Biochemist: The target is a response regulator from Deinococcus, possibly just one domain of it.

Target sequence: MSPATGTQTQIQTQPHHVLLVDDSHGDAFLMESCIELAGVSLQLSVALDGVEALEFLARERQEGRQPELMLLDLNMPRMNGFEVLESLRNTQDYQDLWVVVLTTSNTQIDRARARALGTDIFITKPFGLAETTQLLRKIEAALQGQLPWAELQTPPA

Starting binder: MPPPPPPLSERSRERLYSVLDQIPFPPEVRAFLRSAVENAPEDAEDGLWEIFRDYFRAIKRARR

Predicted complex (target, then binder):
């Protein structure tokens, strides 16, 4: 970086990398579109099931590009969210990865099981564009250190 | 012969229509997408979202 006429001290801020693990193509589209339309500084990757998610994590780790946050749906075909959590718990490879559960269910059983597997932050899945934008802004703020992670928590009904 | 798949759920249809109303698709694209949603079976939902995404990415690219 060579200063030609002054400083080129341009801090290029890389968007924070978030992995969504959710079998809903609609959820993935809502997040992608809201990031673009609202200008949220996040890079979104999508895995449609737990197998895809673990393969993605392994590949990105090997290349030094691990996401900072996983948003994990519990209900997925093939390999569900609890199986993903169990796999992550059985290794030391992902200690720096934040894992947040997305849930459409308010069942105490699901929350307790996820908590026992090391995940304490639960977010109600957003329905539409407005709710998705609000969630993404909170995630952005938390990744920037401007909001405590506990503030993402959806209160129990 | 297996029975035809059920139609899109009301929740899924409502979500798809809400997106059509709020994203600035070109009018001919919006009309096409609305028609595609109107008669879609439940098992087409994922494909519909992929089509929405493809057209959205095309709009995004055209705005640059």
């Amino acid at each position: 970086m060579s200063p030609a006429t002054g400083t080129q001290t341009q801090i290029q801020t890389q968007p924070h990398h978030v992995l969504l693990v959710d079998d809903s193509h609609g959820d993935a589209f809502l997040m992608e579109s809201c990031i673009e339309l609202a200008g949220v500084s996040l890079q979104l990757s999508v895995a449609l099931d737990g197998v895809e998610a673990l393969e993605f994590l392994a590949r990105e780790r090997q290349e030094g590009r691990q996401p900072e946050l996983m948003l994990l749906d519990l209900n997925m075909p093939r390999m569900n969210g609890f199986e993903v959590l169990e796999s992550l718990r059985n290794t030391q490879d992902y200690q720096d990865l934040w894992v947040v559960v997305l849930t459409t269910s308010n069942t105490q059983i699901d929350r307790a099981r996820a908590r026992a597997l090391g995940t304490d932050i639960f977010i109600t899945k957003p329905f539409g564009l407005a709710e998705t934008t609000q969630l993404l802004r909170k995630i952005e703020a938390a990744l920037q250190g401007q909001l405590p992670w506990a503030e993402l928590q959806t209160p129990p009904a | 012969m297996p029975p035809p798949p059920p139609p899109l759920s009301e929740r899924s249809r409502e979500r798809l229509y809400s997106v059509l109303d709020q994203i600035p698709f070109p009018p001919e694209v919006r009309a096409f997408l609305r028609s595609a949603v109107e008669n879609a079976p439940e098992d087409a939902e994922d494909g519909l979202w992929e089509i929405f995404r493809d057209y959205f990415r095309a709009i995004k690219r055209a705005r640059r």

Structural biologist: All structures and binding outcomes here are computed, not measured.

Biochemist: The first design combines R11Y, R15M and V19F in the binder's first helix. On the target, R11 and R15 lie against F127, and V19 against F29. R15 also forms a salt bridge with D27 and hydrogen-bonds to the backbone of P126 and F127. Does this bind more tightly than the start?

Structural biologist: No, predicted binding is far weaker, with no reliable placement of the binder. Methionine cannot reproduce arginine's polar contacts, which may matter, but the swaps are not separated.

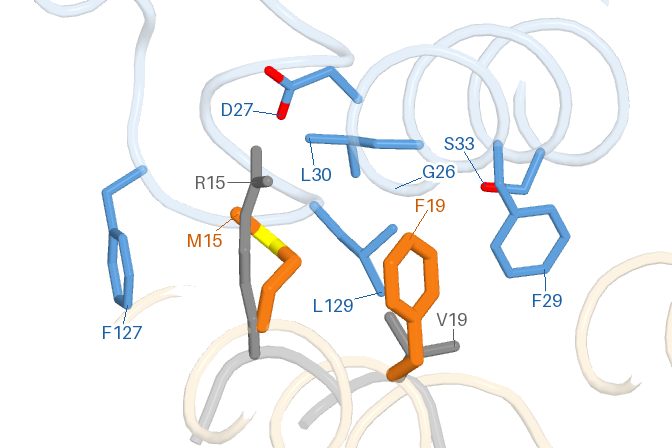
R15M and V19F near target D27, F29 and F127, with old side chains gray, new ones orange and target residues blue. Only one of the repeated predictions is pictured each time, with dashes for its possible hydrogen bonds; some don't hold up in repeat predictions, and the text doesn't count them.

Biochemist: Next are V19T, Q22E and F52A. V19 and F52 touch target F29, and Q22 touches target L129. True or false: this binds less tightly than the incumbent, our best design so far.

Structural biologist: False; predicted binding is roughly equal, so the start stays. T19 reaches target F29, L30 and L129, E22 and A52 keep their partners, and binder P24 picks up target L37. The ring at 52 seems dispensable in this combination.

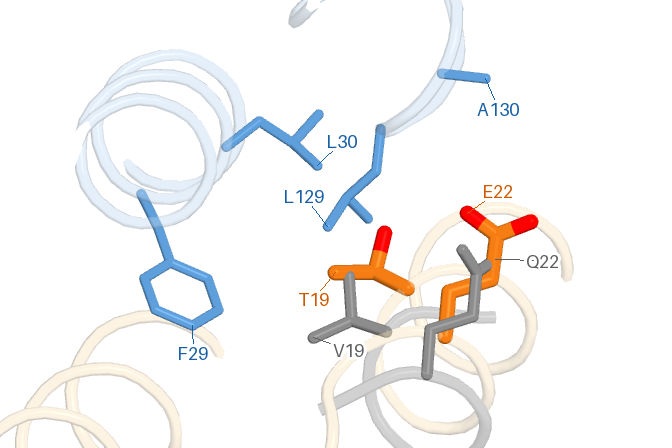
V19T and Q22E beside target F29, L30 and L129.

Biochemist: Now R15V, E50D and F52Y. R15 holds target D27 and the P126–F127 loop, E50 hydrogen-bonds to target H25, and F52 meets target F29. Favourable or unfavourable?

Structural biologist: Strongly unfavourable, as modelled. D50 keeps the hydrogen bond and Y52 stays on F29, but V15 only grazes target L30 and F127. Losing arginine's charge and reach is the likeliest cause.

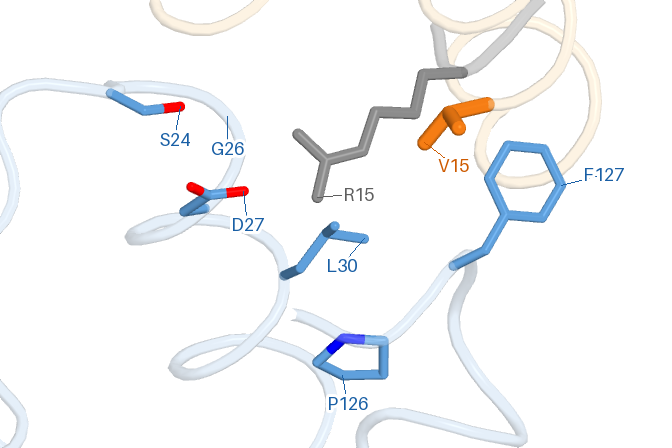
R15V near target D27, L30, P126 and F127.

Biochemist: Take R11E, W49Y and E50R. R11 rests on target F127, W49 covers target H25, G26 and F29, and E50 bonds to H25. Do these undermine what the incumbent does well?

Structural biologist: Yes, badly, in the prediction, and no convincing complex emerges. Tyrosine may cover that patch less fully than tryptophan, though the charge reversals could contribute.

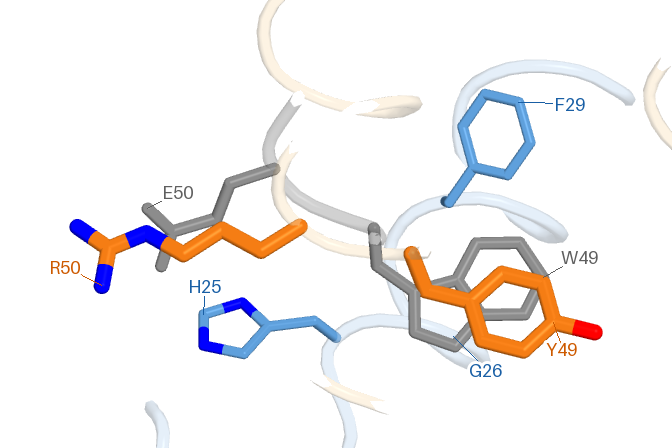
W49Y and E50R beside target H25, G26 and F29.

Biochemist: Consider V19L, E45L and E50D. V19 touches target F29, E45 has no steady target contact, and E50 meets target H25. Would you anticipate weaker binding?

Structural biologist: Yes, much weaker binding is predicted, and the binder's position is uncertain. Leucine might crowd a site that accepts valine or threonine, but no swap can be singled out.

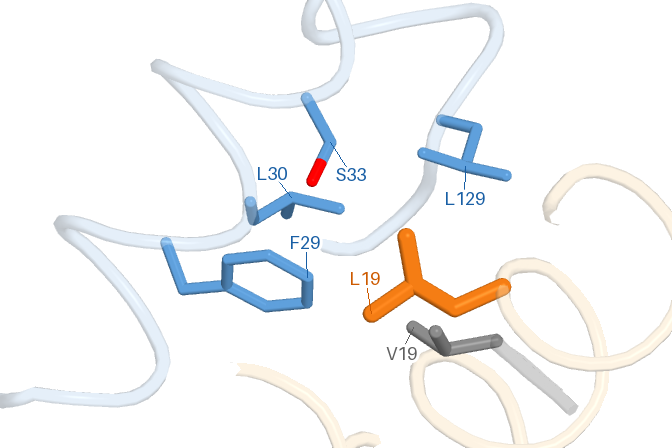
V19L near target F29, L30 and L129.

Biochemist: What about F56L alone? In the binder's third helix, F56 spans target F29, S33, E36 and L37. Is that a downgrade?

Structural biologist: Yes, a large predicted downgrade. L56 retains only L37 and the binder shifts, with its E50 losing the hydrogen bond to target H25 and its R57 the salt bridge to target E32. The broad ring probably seats the binder on this helix.

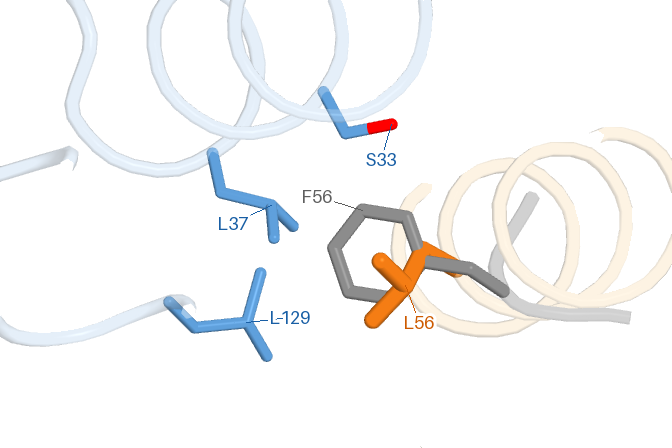
F56L near target S33, L37 and L129, with the old binder laid onto the new pose.

Biochemist: Then come R11W, E50L and R53L. On the target, R11 touches F127, E50 bonds to H25, and R53 lies across F29 and E32. Does this bind more tightly?

Structural biologist: Yes, it is predicted to, and it becomes the incumbent, carrying all three swaps forward. The partners stay the same, although the hydrogen bond to H25 goes. Nonpolar side chains plausibly suit these target rings, but the credit belongs to the set.

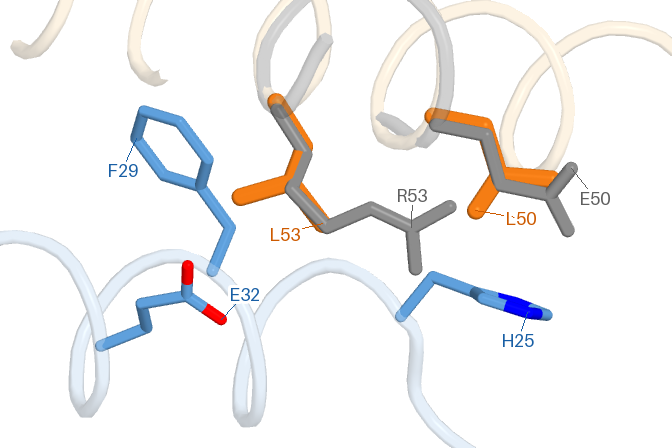
R53L and E50L beside target H25, F29 and E32.

Biochemist: Next, R15P, V19A and F56T, replacing the residues on target D27 and F127, on F29, and on the F29–L37 stretch, respectively. True or false: this binds less tightly.

Structural biologist: True; modelled binding is far weaker, without a dependable pose. Proline removes the salt bridge and may distort the helix, while threonine lacks phenylalanine's broad face.

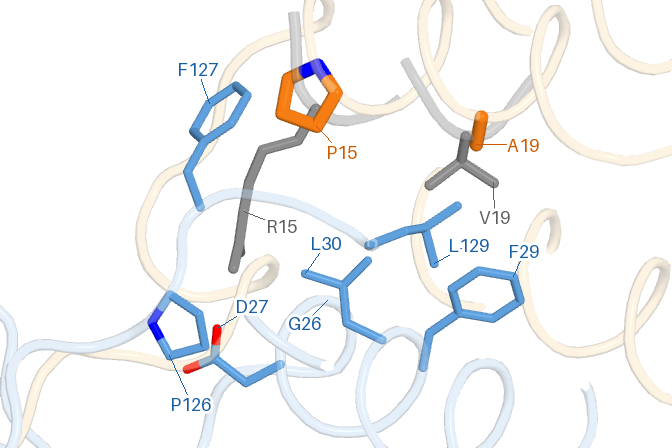
R15P and V19A near target D27, F29 and F127, with the variant laid onto the earlier design's pose.

Biochemist: D46E lengthens a binder side chain that rests against target H25. Favourable or unfavourable?

Structural biologist: Very unfavourable in the prediction. E46 still touches H25 and even adds a hydrogen bond to its backbone, so the contacts do not explain the loss.

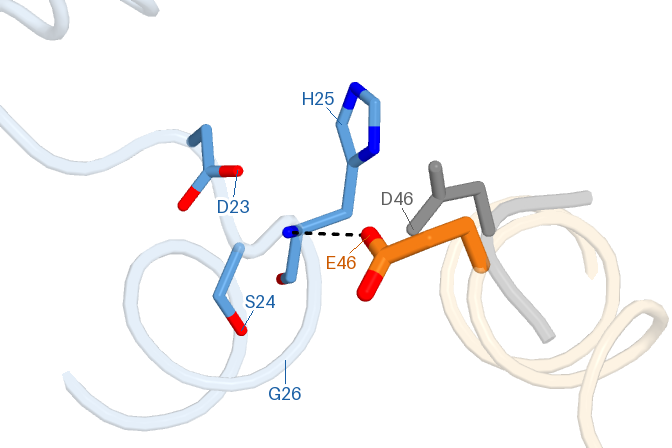
D46E near target D23, S24 and H25.

Biochemist: Q22L changes the binder residue lying on target L129. Does it undermine the incumbent?

Structural biologist: Yes, predicted binding drops sharply. L22 keeps L129, and binder V19 now touches it too, leaving no obvious cause. Since glutamate was tolerated in combination, this position may prefer a polar tip.

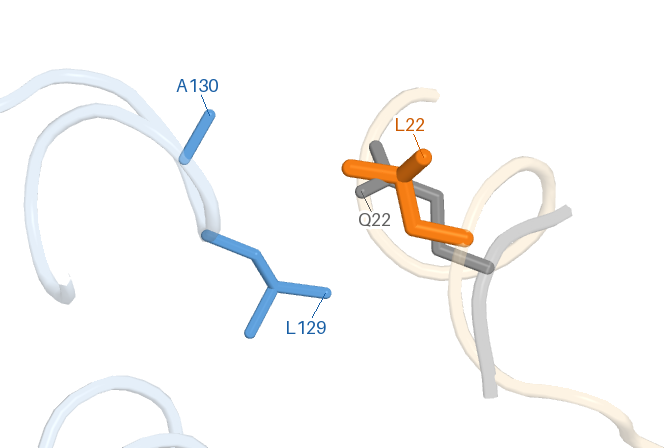
Q22L beside target L129 and A130.

Biochemist: Now P6S, W11E and L53R. P6 sits in a loop with no steady target contact, W11 touches target F127, and L53 meets target F29 and E32. Would you anticipate weaker binding?

Structural biologist: No, comparable binding is expected, and the incumbent stays. E11 hardly reaches F127, and R53 keeps F29. Tryptophan at 11 and leucine at 53 thus look nonessential, which points indirectly to L50 as a source of the earlier gain.

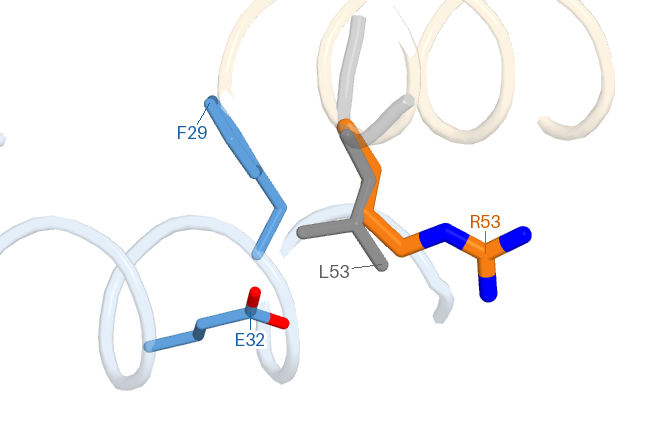
L53R beside target F29 and E32.

Biochemist: Take W11F, R15N and F56H. On the target, W11 touches F127, R15 grips D27 and that same loop, and F56 covers the F29–L37 stretch. A downgrade?

Structural biologist: Yes, a severe one by prediction, with no trustworthy complex. Asparagine is short and uncharged, and histidine is smaller and more polar than phenylalanine; either could be responsible.

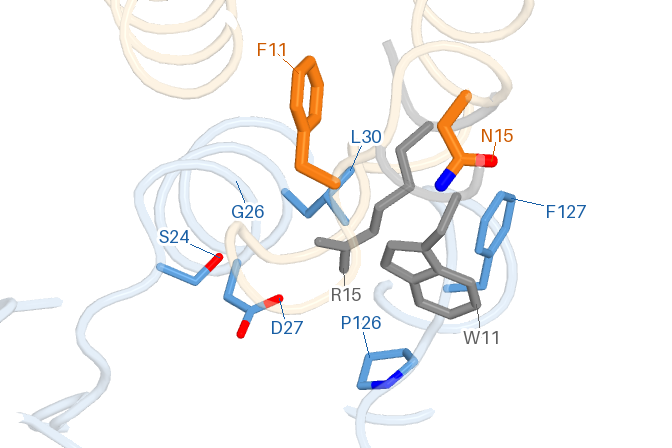
R15N and W11F near target D27, P126 and F127, with the variant laid onto the earlier design's pose.

Biochemist: L50A trims the binder side chain lying on target H25. Does it bind more tightly?

Structural biologist: No, predicted binding is weaker. A50 still touches H25, and a few contacts appear elsewhere, but binder R15 loses its hydrogen bond to the backbone of target P126. Leucine probably covers the histidine ring better and steadies the pose.

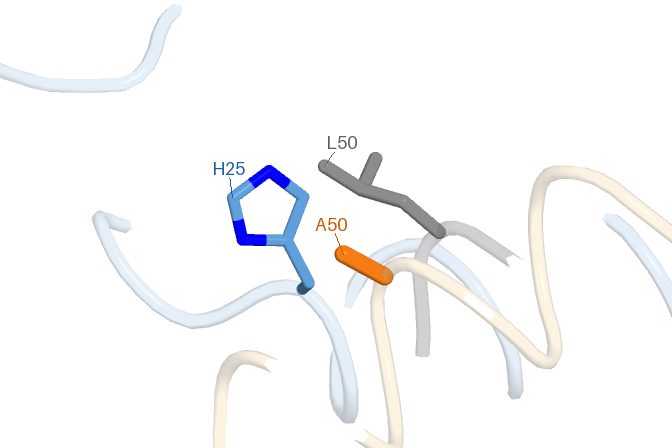
L50A beside target H25.

Biochemist: Consider W11M, F56N and K60Y. On the target, W11 meets F127, F56 spans F29 to L37, and K60 makes a salt bridge with E36 in the incumbent. True or false: this binds less tightly.

Structural biologist: True, by a wide predicted margin, and no pose is credible. Giving up both the ring at 56 and the charge at 60 probably loosens this end of the interface.

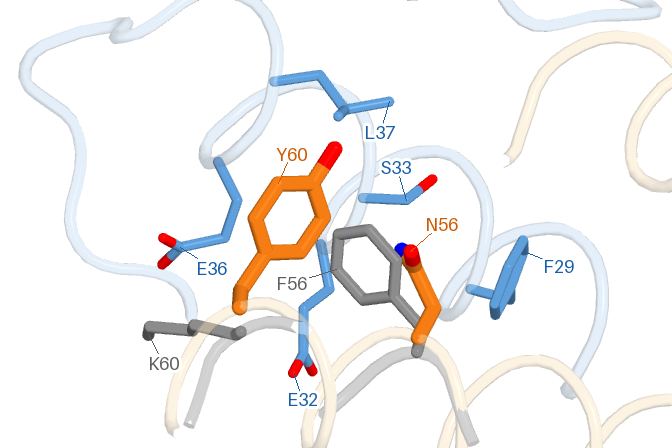
F56N and K60Y near target F29, S33, E36 and L37, with the variant laid onto the earlier design's pose.

Biochemist: Next are W11Y, R15H and Q22K, whose old side chains meet target F127, D27 with the P126–F127 loop, and L129, respectively. Favourable or unfavourable?

Structural biologist: Heavily unfavourable, as computed, with the binder's placement unresolved. Histidine is shorter than arginine and mostly neutral, so it is a likely culprit, though the other swaps may share the blame.

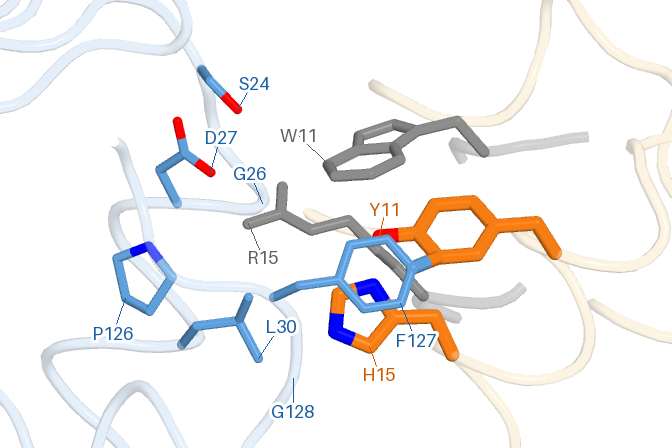
R15H and W11Y near target D27, P126 and F127.

Biochemist: L53M replaces the binder leucine on target F29 and E32. Does it undermine the incumbent?

Structural biologist: Yes, modelled binding is weaker. M53 keeps both partners, so the cause is unclear. Flexibility alone is a poor explanation, since arginine was tolerated here in combination.

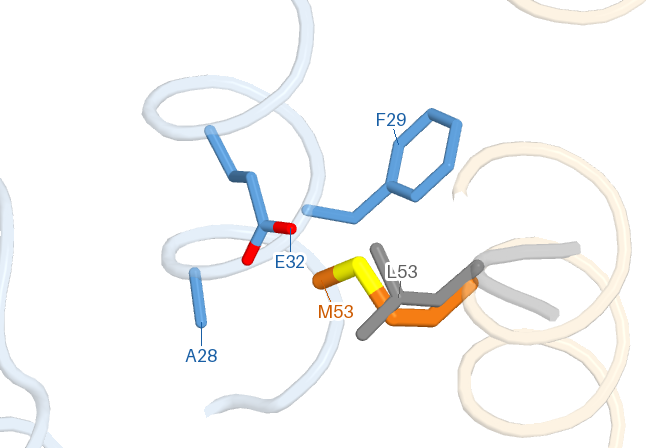
L53M beside target A28, F29 and E32.

Biochemist: K60R changes the binder lysine that lies against target E36 and pairs with its charge. Would you anticipate weaker binding?

Structural biologist: No, better binding is predicted, and this becomes the incumbent. R60 keeps both the packing and the salt bridge. Its flat guanidinium group may engage the carboxylate with better geometry.

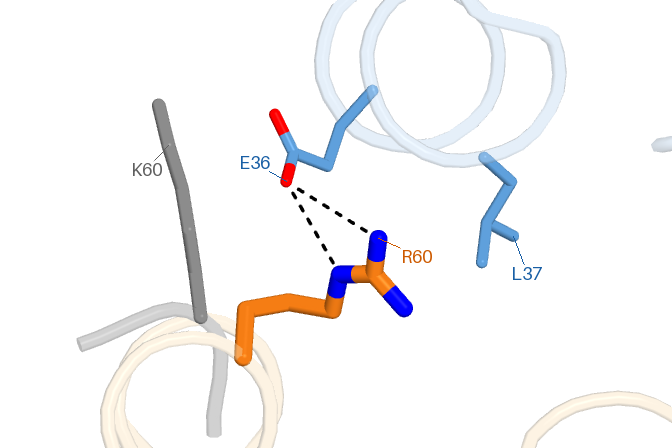
K60R beside target E36 and L37.

Biochemist: Which design is best overall?

Structural biologist: The one carrying R11W, E50L, R53L and K60R. It is predicted to bind far better than the start, with a confidently modelled interface.

Final binder: MPPPPPPLSEWSRERLYSVLDQIPFPPEVRAFLRSAVENAPEDAEDGLWLIFLDYFRAIRRARR

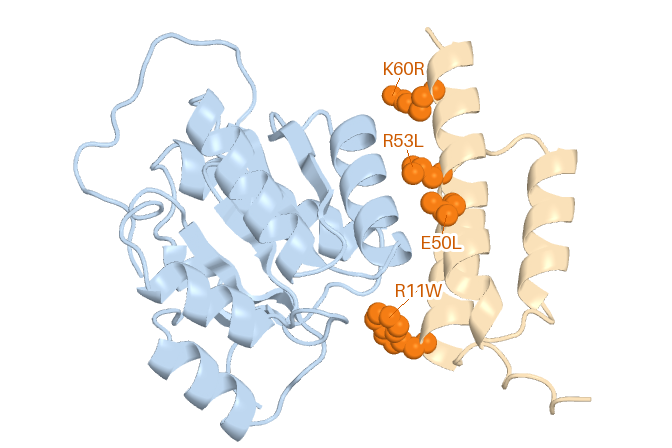
The final complex, with the target pale blue, the binder pale orange and side chains that differ from the start as orange spheres.

Biochemist: What does this target want from a binder?

Structural biologist: The predictions favor a nonpolar core flanked by arginines. Binder F56 supplies a broad ring across target F29, S33, E36 and L37, while W49 and L50 cover target H25. V19, I23, F52 and L53 gather around target F29. At the flanks, binder R15 holds target D27 and the P126–F127 backbone, and binder R57 and R60 pair with target E32 and E36.

They also favor keeping the binder's short D46 and a polar residue at 22, while positions 11 and 52 seem more forgiving. They argue against shrinking 50 or 56, methionine at 53, and replacing R15. Every design lacking R15 fares far worse, although each carries other swaps too.